Interviewer: Our target is an RRM domain-containing protein from Leptospira, possibly just one domain of it, and the binder is a nanobody, with both chains numbered sequentially as shown.
Target sequence: MFKEGEYLFATQEGVTEEELRTLFGEYEIIKLSPLIVRDRSFLLVVKNDPGLAAMENKVSAFGRIRYIERNQILQKYKTKP
Starting nanobody: QVQLQESGGGLVQAGGSLRLSCAASGNISSNDVMGWYRQAPGKEREFVAGIIPTLTTYADSVKGRFTISRDNAKNTVYLQMNSLKPEDTAVYYCAAFVNSDGTLYWGQGTQVTVSS

Here is the predicted structure of the unmutated complex.
Amino acid sequence: MFKEGEYLFATQEGVTEEELRTLFGEYEIIKLSPLIVRDRSFLLVVKNDPGLAAMENKVSAFGRIRYIERNQILQKYKTKP
Amino acid sequence: QVQLQESGGGLVQAGGSLRLSCAASGNISSNDVMGWYRQAPGKEREFVAGIIPTLTTYADSVKGRFTISRDNAKNTVYLQMNSLKPEDTAVYYCAAFVNSDGTLYWGQGTQVTVSS
Repeated sequence: MFKEGEYLFATQEGVTEEELRTLFGEYEIIKLSPLIVRDRSFLLVVKNDPGLAAMENKVSAFGRIRYIERNQILQKYKTKP
Repeated sequence: QVQLQESGGGLVQAGGSLRLSCAASGNISSNDVMGWYRQAPGKEREFVAGIIPTLTTYADSVKGRFTISRDNAKNTVYLQMNSLKPEDTAVYYCAAFVNSDGTLYWGQGTQVTVSS
């Protein structure tokens, strides 16, 4: 189960916020924030989601993204003892 | 549908220069992402350089030596390769991501060989 319009991605070294905002800006960025600084991973939320296949193809053309995947709804908050 | 045609590859001595071109035809716009990858024998294809409207990016191994540029009127992207090293020897592929259909297109590749 995935959150609509939400992606997790990580960059190679030296990728700037300006580059990321240009790369994903066409989809109307709602949120772009670091998740794990050491891993250079980010949460991306967009209003006009092109879908995972198109997103994967776009980041492949840019070449500075190590991975991109849809943000999953995790169940850990529902199972707290 | 988009077609990509690379040209400009060849044999060059280390320290020399080459300029690659990639002409795109079909339904491509100035807002589409274009770039260059390369593949040496026995290795995986690796990113070299990319261009999105007004911004460029490079693999660390080519920064300062390679320059990507784009002529939007001709739908052509260029890779100026200076200070070439034997490890730059590879087939260089042009790639384009077309926003309107979400598809990543590849060219046929052009061979670059750098002799020591």
The structures are computed, and every change in binding we discuss is a prediction model's judgement of the variant's interface, not a measurement. The first swap is Leu104Asn. Can that variant out-bind the starting design, which is the current lead?

Designer: No, it is predicted to fall short. Leu104 sits in CDR3 and rests against the target's Asn57 and Ala61. With asparagine there, the model finds no dependable placement for the side chain. Probably a polar group is a poor replacement for a greasy one against Ala61. The starting design stays in front.

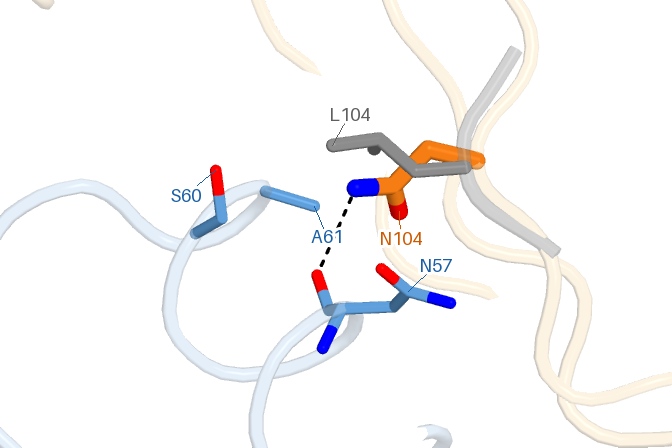
Close-up of Leu104Asn, old side chain in gray, new one in orange, and target residues Asn57, Ser60 and Ala61 in blue. These views use one predicted model apiece and draw its polar contacts as dashes; the discussion ignores those that don't recur across predictions.

Interviewer: The next round pairs two swaps, Thr57Ala + Phe97Tyr. If both were made, would you call the result a stronger or weaker binder?

Designer: Weaker, and by a large predicted margin. Thr57, in CDR2, touches the target's Phe62 and Arg64 and hydrogen-bonds to Arg64. Phe97, in CDR3, lies against Ala54, Asn57 and Lys58. Neither replacement gets a trustworthy position. Alanine can't make the side-chain hydrogen bond that threonine made, and tyrosine brings a hydroxyl to a spot where phenylalanine had none. Either could be the culprit, since this round doesn't separate them. The lead is unchanged.

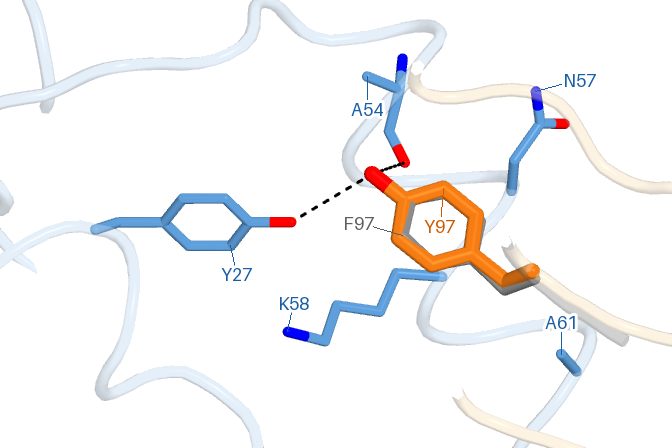
Close-up of Phe97Tyr, with target residues Tyr27, Ala54, Asn57, Lys58 and Ala61.

Interviewer: Now position 97 alone, as Phe97Thr. Would you classify its effect on binding to the target as increased, decreased or unchanged?

Designer: Decreased, according to the prediction. The phenylalanine's contacts with the target's Ala54, Asn57 and Lys58 are no longer reliably modelled once threonine takes over. Threonine is small and has no ring, so it probably covers too little of that surface. Here the loss does belong to position 97, and the starting design remains the current lead.

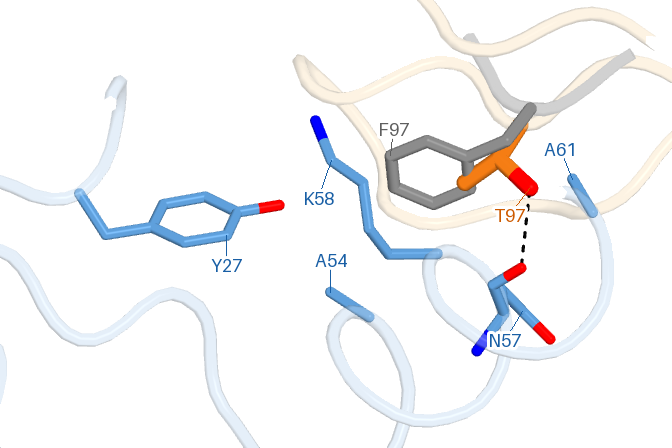
Close-up of Phe97Thr, with target residues Tyr27, Ala54, Asn57, Lys58 and Ala61.

Interviewer: Thinking about Asn99Asp for the binder. Worth it?

Designer: Not for binding; no real change is expected. Asn99, also in CDR3, hydrogen-bonds to the target's Glu26 and Lys58 and leans on Glu26. Aspartate forms a salt bridge with Lys58 and a hydrogen bond to Tyr27, but its negative charge sits close to Glu26, which is negative too. The attraction and the repulsion may roughly cancel. The swap isn't carried forward.

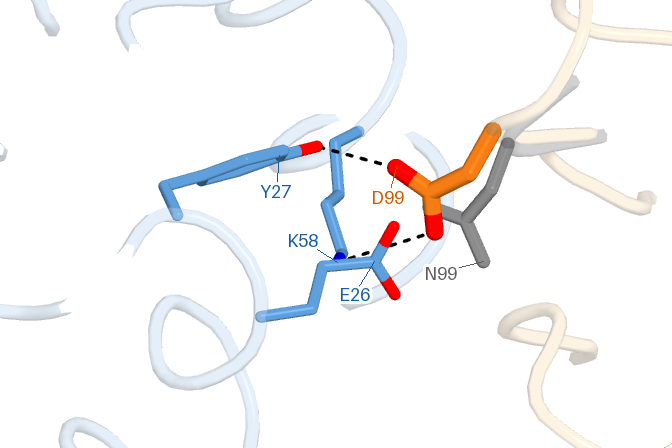
Close-up of Asn99Asp, with target residues Glu26, Tyr27 and Lys58.

Interviewer: Back to position 104, with Leu104His. How does it stack up against the current lead on binding?

Designer: Behind it, by a wide predicted margin. Leucine's contacts with the target's Asn57 and Ala61 give way to a histidine the model can't place with confidence. As with asparagine, a polar side chain seems ill suited to this spot. Leu104 stays.

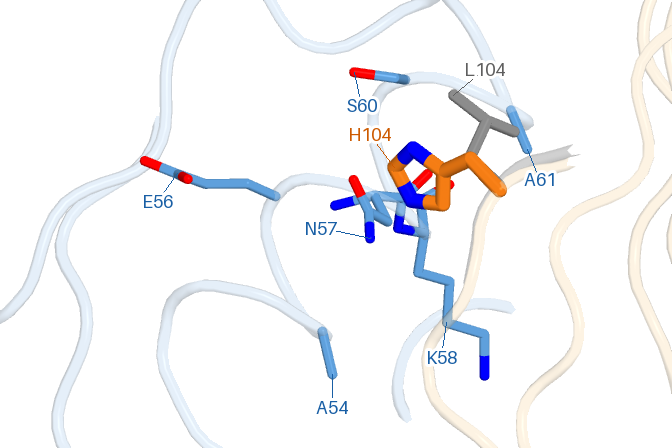
Close-up of Leu104His, laid onto the earlier design's pose, with target residues Ala54, Glu56, Asn57, Lys58, Ser60 and Ala61.

Interviewer: Next is Ile52Leu, in CDR2. Does that variant retain less affinity for the target than the current lead?

Designer: No, it is predicted to retain about the same. Ile52 packs against the target's Thr22 and Leu23. Leucine keeps both neighbors and also reaches Phe62. The two side chains are equally greasy and similar in size, which probably explains why so little changes. The extra contact brings no predicted gain, so isoleucine remains.

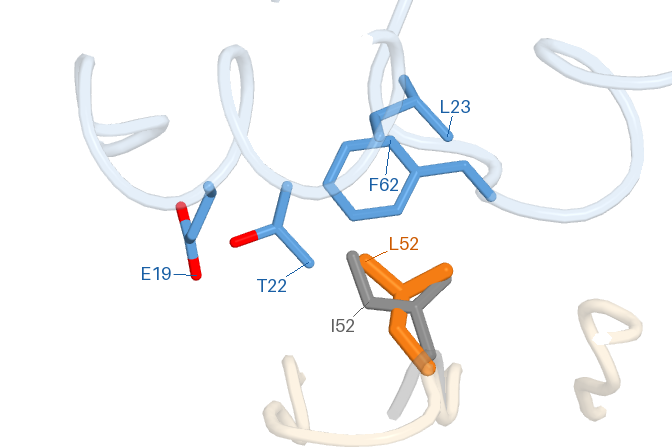
Close-up of Ile52Leu, with target residues Glu19, Thr22, Leu23 and Phe62.

Interviewer: What about an aromatic at 104? Can the Leu104Tyr variant out-bind the current lead?

Designer: No, it is predicted to fall far short. Again the leucine's hold on the target's Asn57 and Ala61 is replaced by a side chain without a confident position. Tyrosine is much bulkier than leucine and carries a hydroxyl, so size, polarity or both may be the trouble. The lead keeps its leucine.

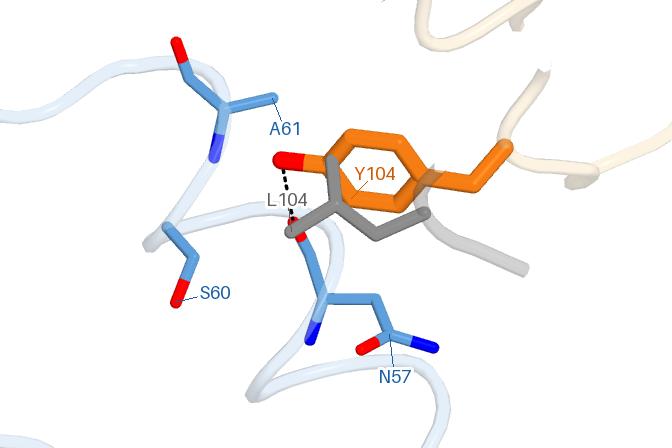
Close-up of Leu104Tyr, with target residues Asn57, Ser60 and Ala61.

Interviewer: And the same residue at 99? If Asn99Tyr were made, would you call the result a stronger or weaker binder?

Designer: Much weaker, by the model's estimate. Asparagine's hydrogen bonds to the target's Glu26 and Lys58 are gone from the confident picture, and tyrosine settles nowhere reliable. A large ring is probably a poor stand-in for a small polar group between two charged residues. Asn99 stays.

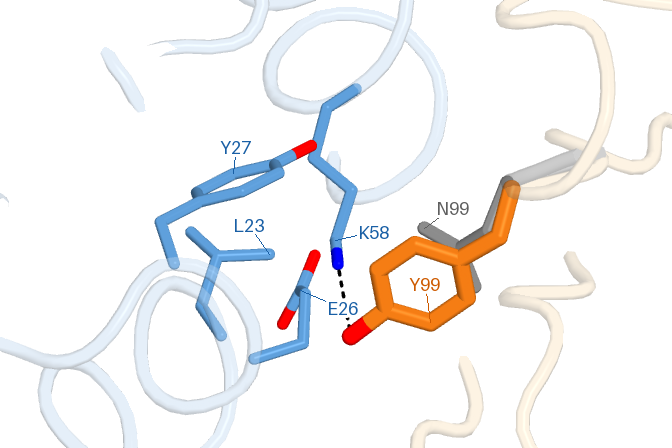
Close-up of Asn99Tyr, with target residues Leu23, Glu26, Tyr27 and Lys58.

Interviewer: Another pair: Leu55Val + Phe97Leu. Would you classify the effect on binding as increased, decreased or unchanged?

Designer: Decreased, and the predicted drop is large. Leu55, in CDR2, packs on the target's Glu19 and Thr22, while Phe97 covers Ala54, Asn57 and Lys58. Neither new side chain is confidently placed. Both swaps shrink a greasy group, and the second also removes a ring, so lost coverage is a reasonable guess. How the blame divides is unknown. The starting design is still the current lead.

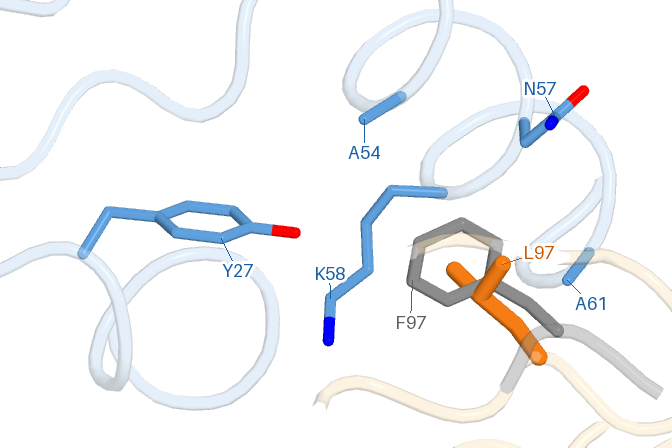
Close-up of Phe97Leu, with target residues Tyr27, Ala54, Asn57, Lys58 and Ala61.

Interviewer: Thinking about Val33Ile + Asn99Glu for the binder. Worth it?

Designer: Probably, yes; a gain in binding is predicted. Val33, in CDR1, touches the target's Lys58 and Ala61, and isoleucine touches the same two. Glu99 makes a salt bridge with Lys58, hydrogen-bonds to Tyr27 and packs on both Tyr27 and Glu26, though its charge sits near that of Glu26. Glutamate's extra length over aspartate may help it reach Tyr27. The two swaps came together, so the credit can't be assigned. Both carry forward into a new lead.

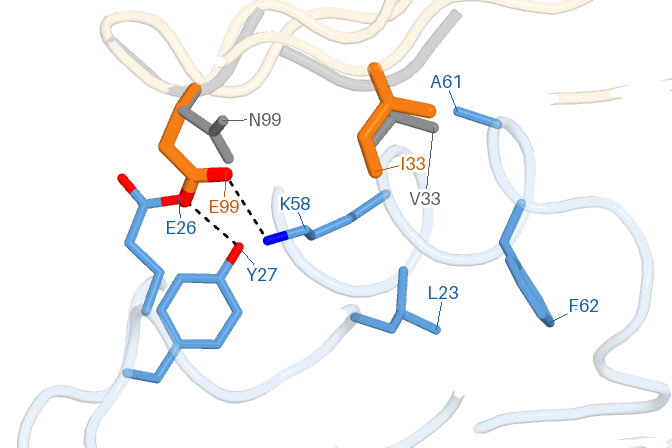
Close-up of Val33Ile + Asn99Glu, with target residues Leu23, Glu26, Tyr27, Lys58, Ala61 and Phe62.

Interviewer: On that new lead, Gly102Tyr. How does it stack up on binding?

Designer: Ahead of it, by prediction. Gly102 is in CDR3, where its backbone hydrogen-bonds to the target's Asn57. Tyrosine keeps that bond and adds a side chain that packs on Pro50 and Ala54. The binder's Asp60 also gains a salt bridge with the target's Arg64. The likeliest reason is simply that a ring now covers surface that glycine, with no side chain, left open. Tyr102 joins the lead.

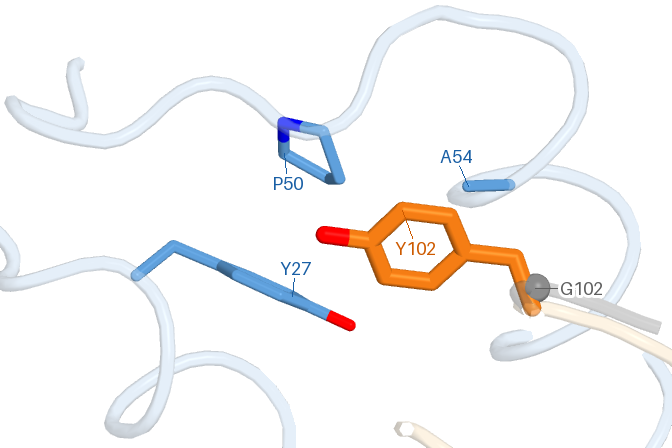
Close-up of Gly102Tyr, with target residues Tyr27, Pro50 and Ala54.

Interviewer: Then Leu55Asn + Glu99Met. Does this variant retain less affinity for the target than the current lead?

Designer: Yes, far less, as predicted. Leu55 loses its confident packing on the target's Glu19 and Thr22, and Glu99 loses its salt bridge with Lys58 and hydrogen bond to Tyr27. One swap puts a polar group where a greasy one sat, and the other removes a charge that had a partner. Either mismatch could hurt, and the pair can't be untangled. Neither swap is kept.

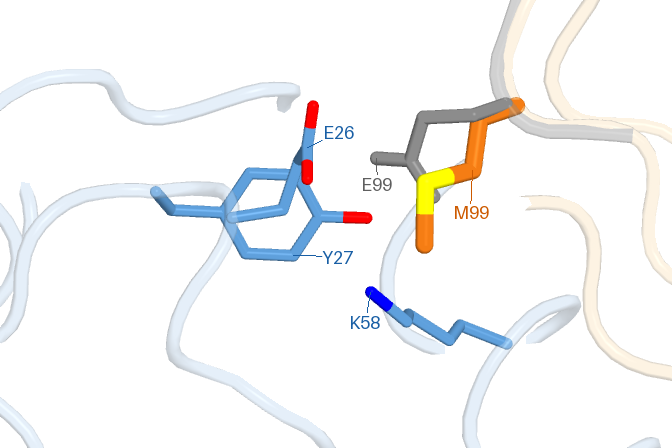
Close-up of Glu99Met, laid onto the earlier design's pose, with target residues Glu26, Tyr27 and Lys58.

Interviewer: Can the Thr57Arg variant out-bind the current lead?

Designer: No, it is predicted to tie. In this lead, Thr57 hydrogen-bonds to the target's Glu19 and Arg64 and packs on Phe62. Arginine forms a salt bridge with Glu19, hydrogen-bonds to the backbone of Gly14 and packs on Glu19, Phe62 and Arg64. Against that, it brings positive charge near Arg64, and the salt bridge from the binder's Asp60 to Arg64 disappears. Those gains and costs may offset each other. Threonine stays in the lead.

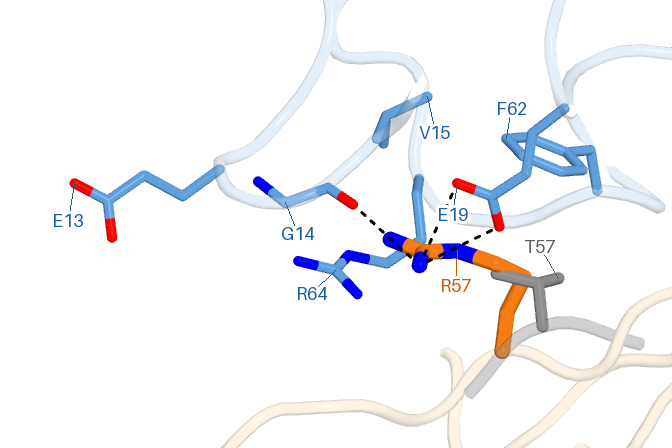
Close-up of Thr57Arg, with target residues Glu13, Gly14, Val15, Glu19, Phe62 and Arg64.

Interviewer: If Glu99Asp were made, would you call the result a stronger or weaker binder?

Designer: Weaker, the model predicts. Aspartate keeps the salt bridge with the target's Lys58, the hydrogen bond to Tyr27 and the uneasy closeness to Glu26. What goes is the packing on Tyr27, plausibly because the side chain is shorter. The charge alone, then, doesn't seem to be enough. Glu99 stays.

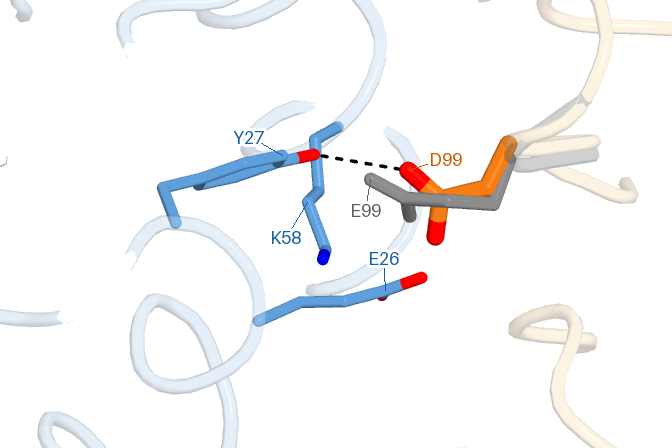
Close-up of Glu99Asp, with target residues Glu26, Tyr27 and Lys58.

Interviewer: Now CDR1, with Asn31Lys. Would you classify its effect on binding as increased, decreased or unchanged?

Designer: Increased, by prediction. Asn31 has no lasting contact with the target, whereas Lys31 forms a salt bridge with Glu26. Opposite charges meeting is the natural explanation, and it seems to outweigh the loss of the Asp60 salt bridge with the target's Arg64. Lys31 becomes part of the current lead.

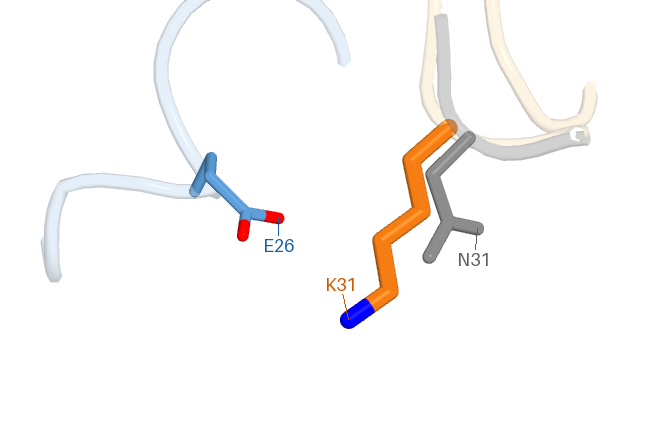
Close-up of Asn31Lys, with target residue Glu26.

Interviewer: Thinking about Gly35Ser for the binder. Worth it?

Designer: Probably, yes; binding is predicted to improve. Gly35, at the end of CDR1, makes no steady contact, while the serine side chain hydrogen-bonds to the backbone of the target's Ala61. Yet the binder's Tyr37 loses hydrogen bonds to the backbone of Ala61 and Gly63, along with its packing on Gly63. The new bond may help, but the contacts don't fully explain the gain. Ser35 carries forward.

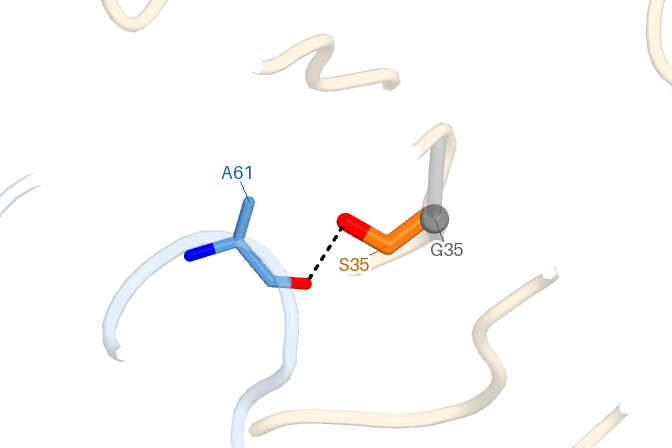
Close-up of Gly35Ser, with target residue Ala61.

Interviewer: Arginine at 57 returns with a partner: Pro53Leu + Thr57Arg. How does this variant stack up against the current lead on binding?

Designer: Ahead of it, in the prediction. Pro53, in CDR2, packs on the target's Thr22, and Leu53 makes only fleeting contact there. Arg57 trades threonine's hydrogen bonds to Glu19 and Arg64 for a salt bridge with Glu19 and hydrogen bonds to the backbone of Phe62 and Gly63, still with like charge near Arg64. Nearby, Ile33 now touches Phe62, and Tyr37 regains its bonds to Ala61 and Gly63, while Leu55 gives up a contact with Glu18. The added charge pairing is a plausible contributor, but arginine alone was level on an earlier lead, and Leu53 was never tried by itself. Both swaps are kept.

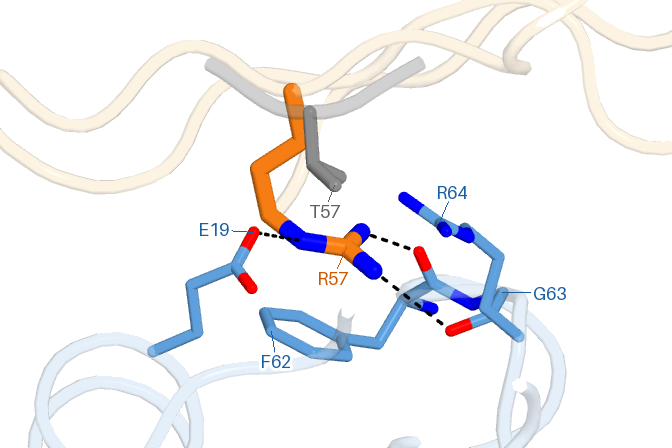
Close-up of Thr57Arg, with target residues Glu19, Phe62, Gly63 and Arg64.

Interviewer: Where does that leave the design overall?

Designer: This last variant is the overall best, predicted to bind far better than the starting design. It carries Asn31Lys, Val33Ile, Gly35Ser, Pro53Leu, Thr57Arg, Asn99Glu and Gly102Tyr.
Final nanobody: QVQLQESGGGLVQAGGSLRLSCAASGNISSKDIMSWYRQAPGKEREFVAGIILTLTRYADSVKGRFTISRDNAKNTVYLQMNSLKPEDTAVYYCAAFVESDYTLYWGQGTQVTVSS

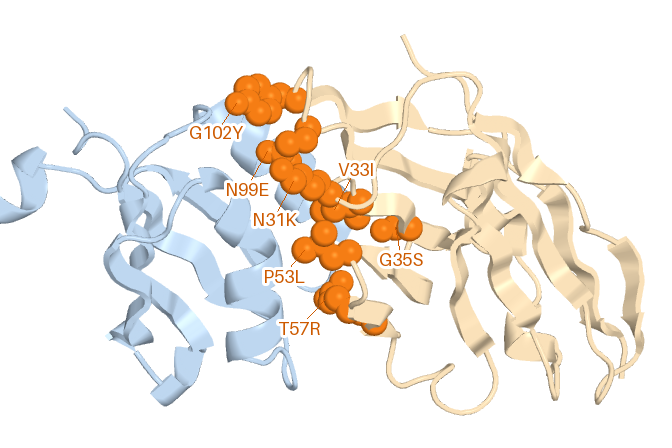
The whole final complex, target in pale blue and binder in pale orange, with the side chains that differ from the start shown as orange spheres.

Interviewer: So what does this target want from a binder?

Designer: The predictions favor a greasy core ringed by well-matched charges. In CDR3, position 104 wants leucine: asparagine, histidine and tyrosine all lose there. Position 97 favors phenylalanine; threonine alone hurts, while tyrosine and leucine failed only in company. Position 102 gains from tyrosine over glycine, against the target's Pro50 and Ala54.

Position 99 favors glutamate, which pairs with the target's Lys58 and reaches Tyr27. Aspartate is weaker than glutamate and no better than asparagine, and tyrosine is to be avoided. Methionine looks poor, though it was tried only alongside another swap.

In CDR1, lysine at 31 suits the target's Glu26, and serine at 35 is favored over glycine. In CDR2, position 52 accepts isoleucine or leucine. Leucine at 55 looks worth keeping, though both alternatives were tested in pairs. Arginine at 57 can pair with Glu19, but its benefit showed only together with Leu53. The separate effects of Ile33 and Leu53 remain open.

What the predictions warn against is polar or oversized groups at 104, lost coverage at 97, and giving up the charge partner for Lys58 once it is in place.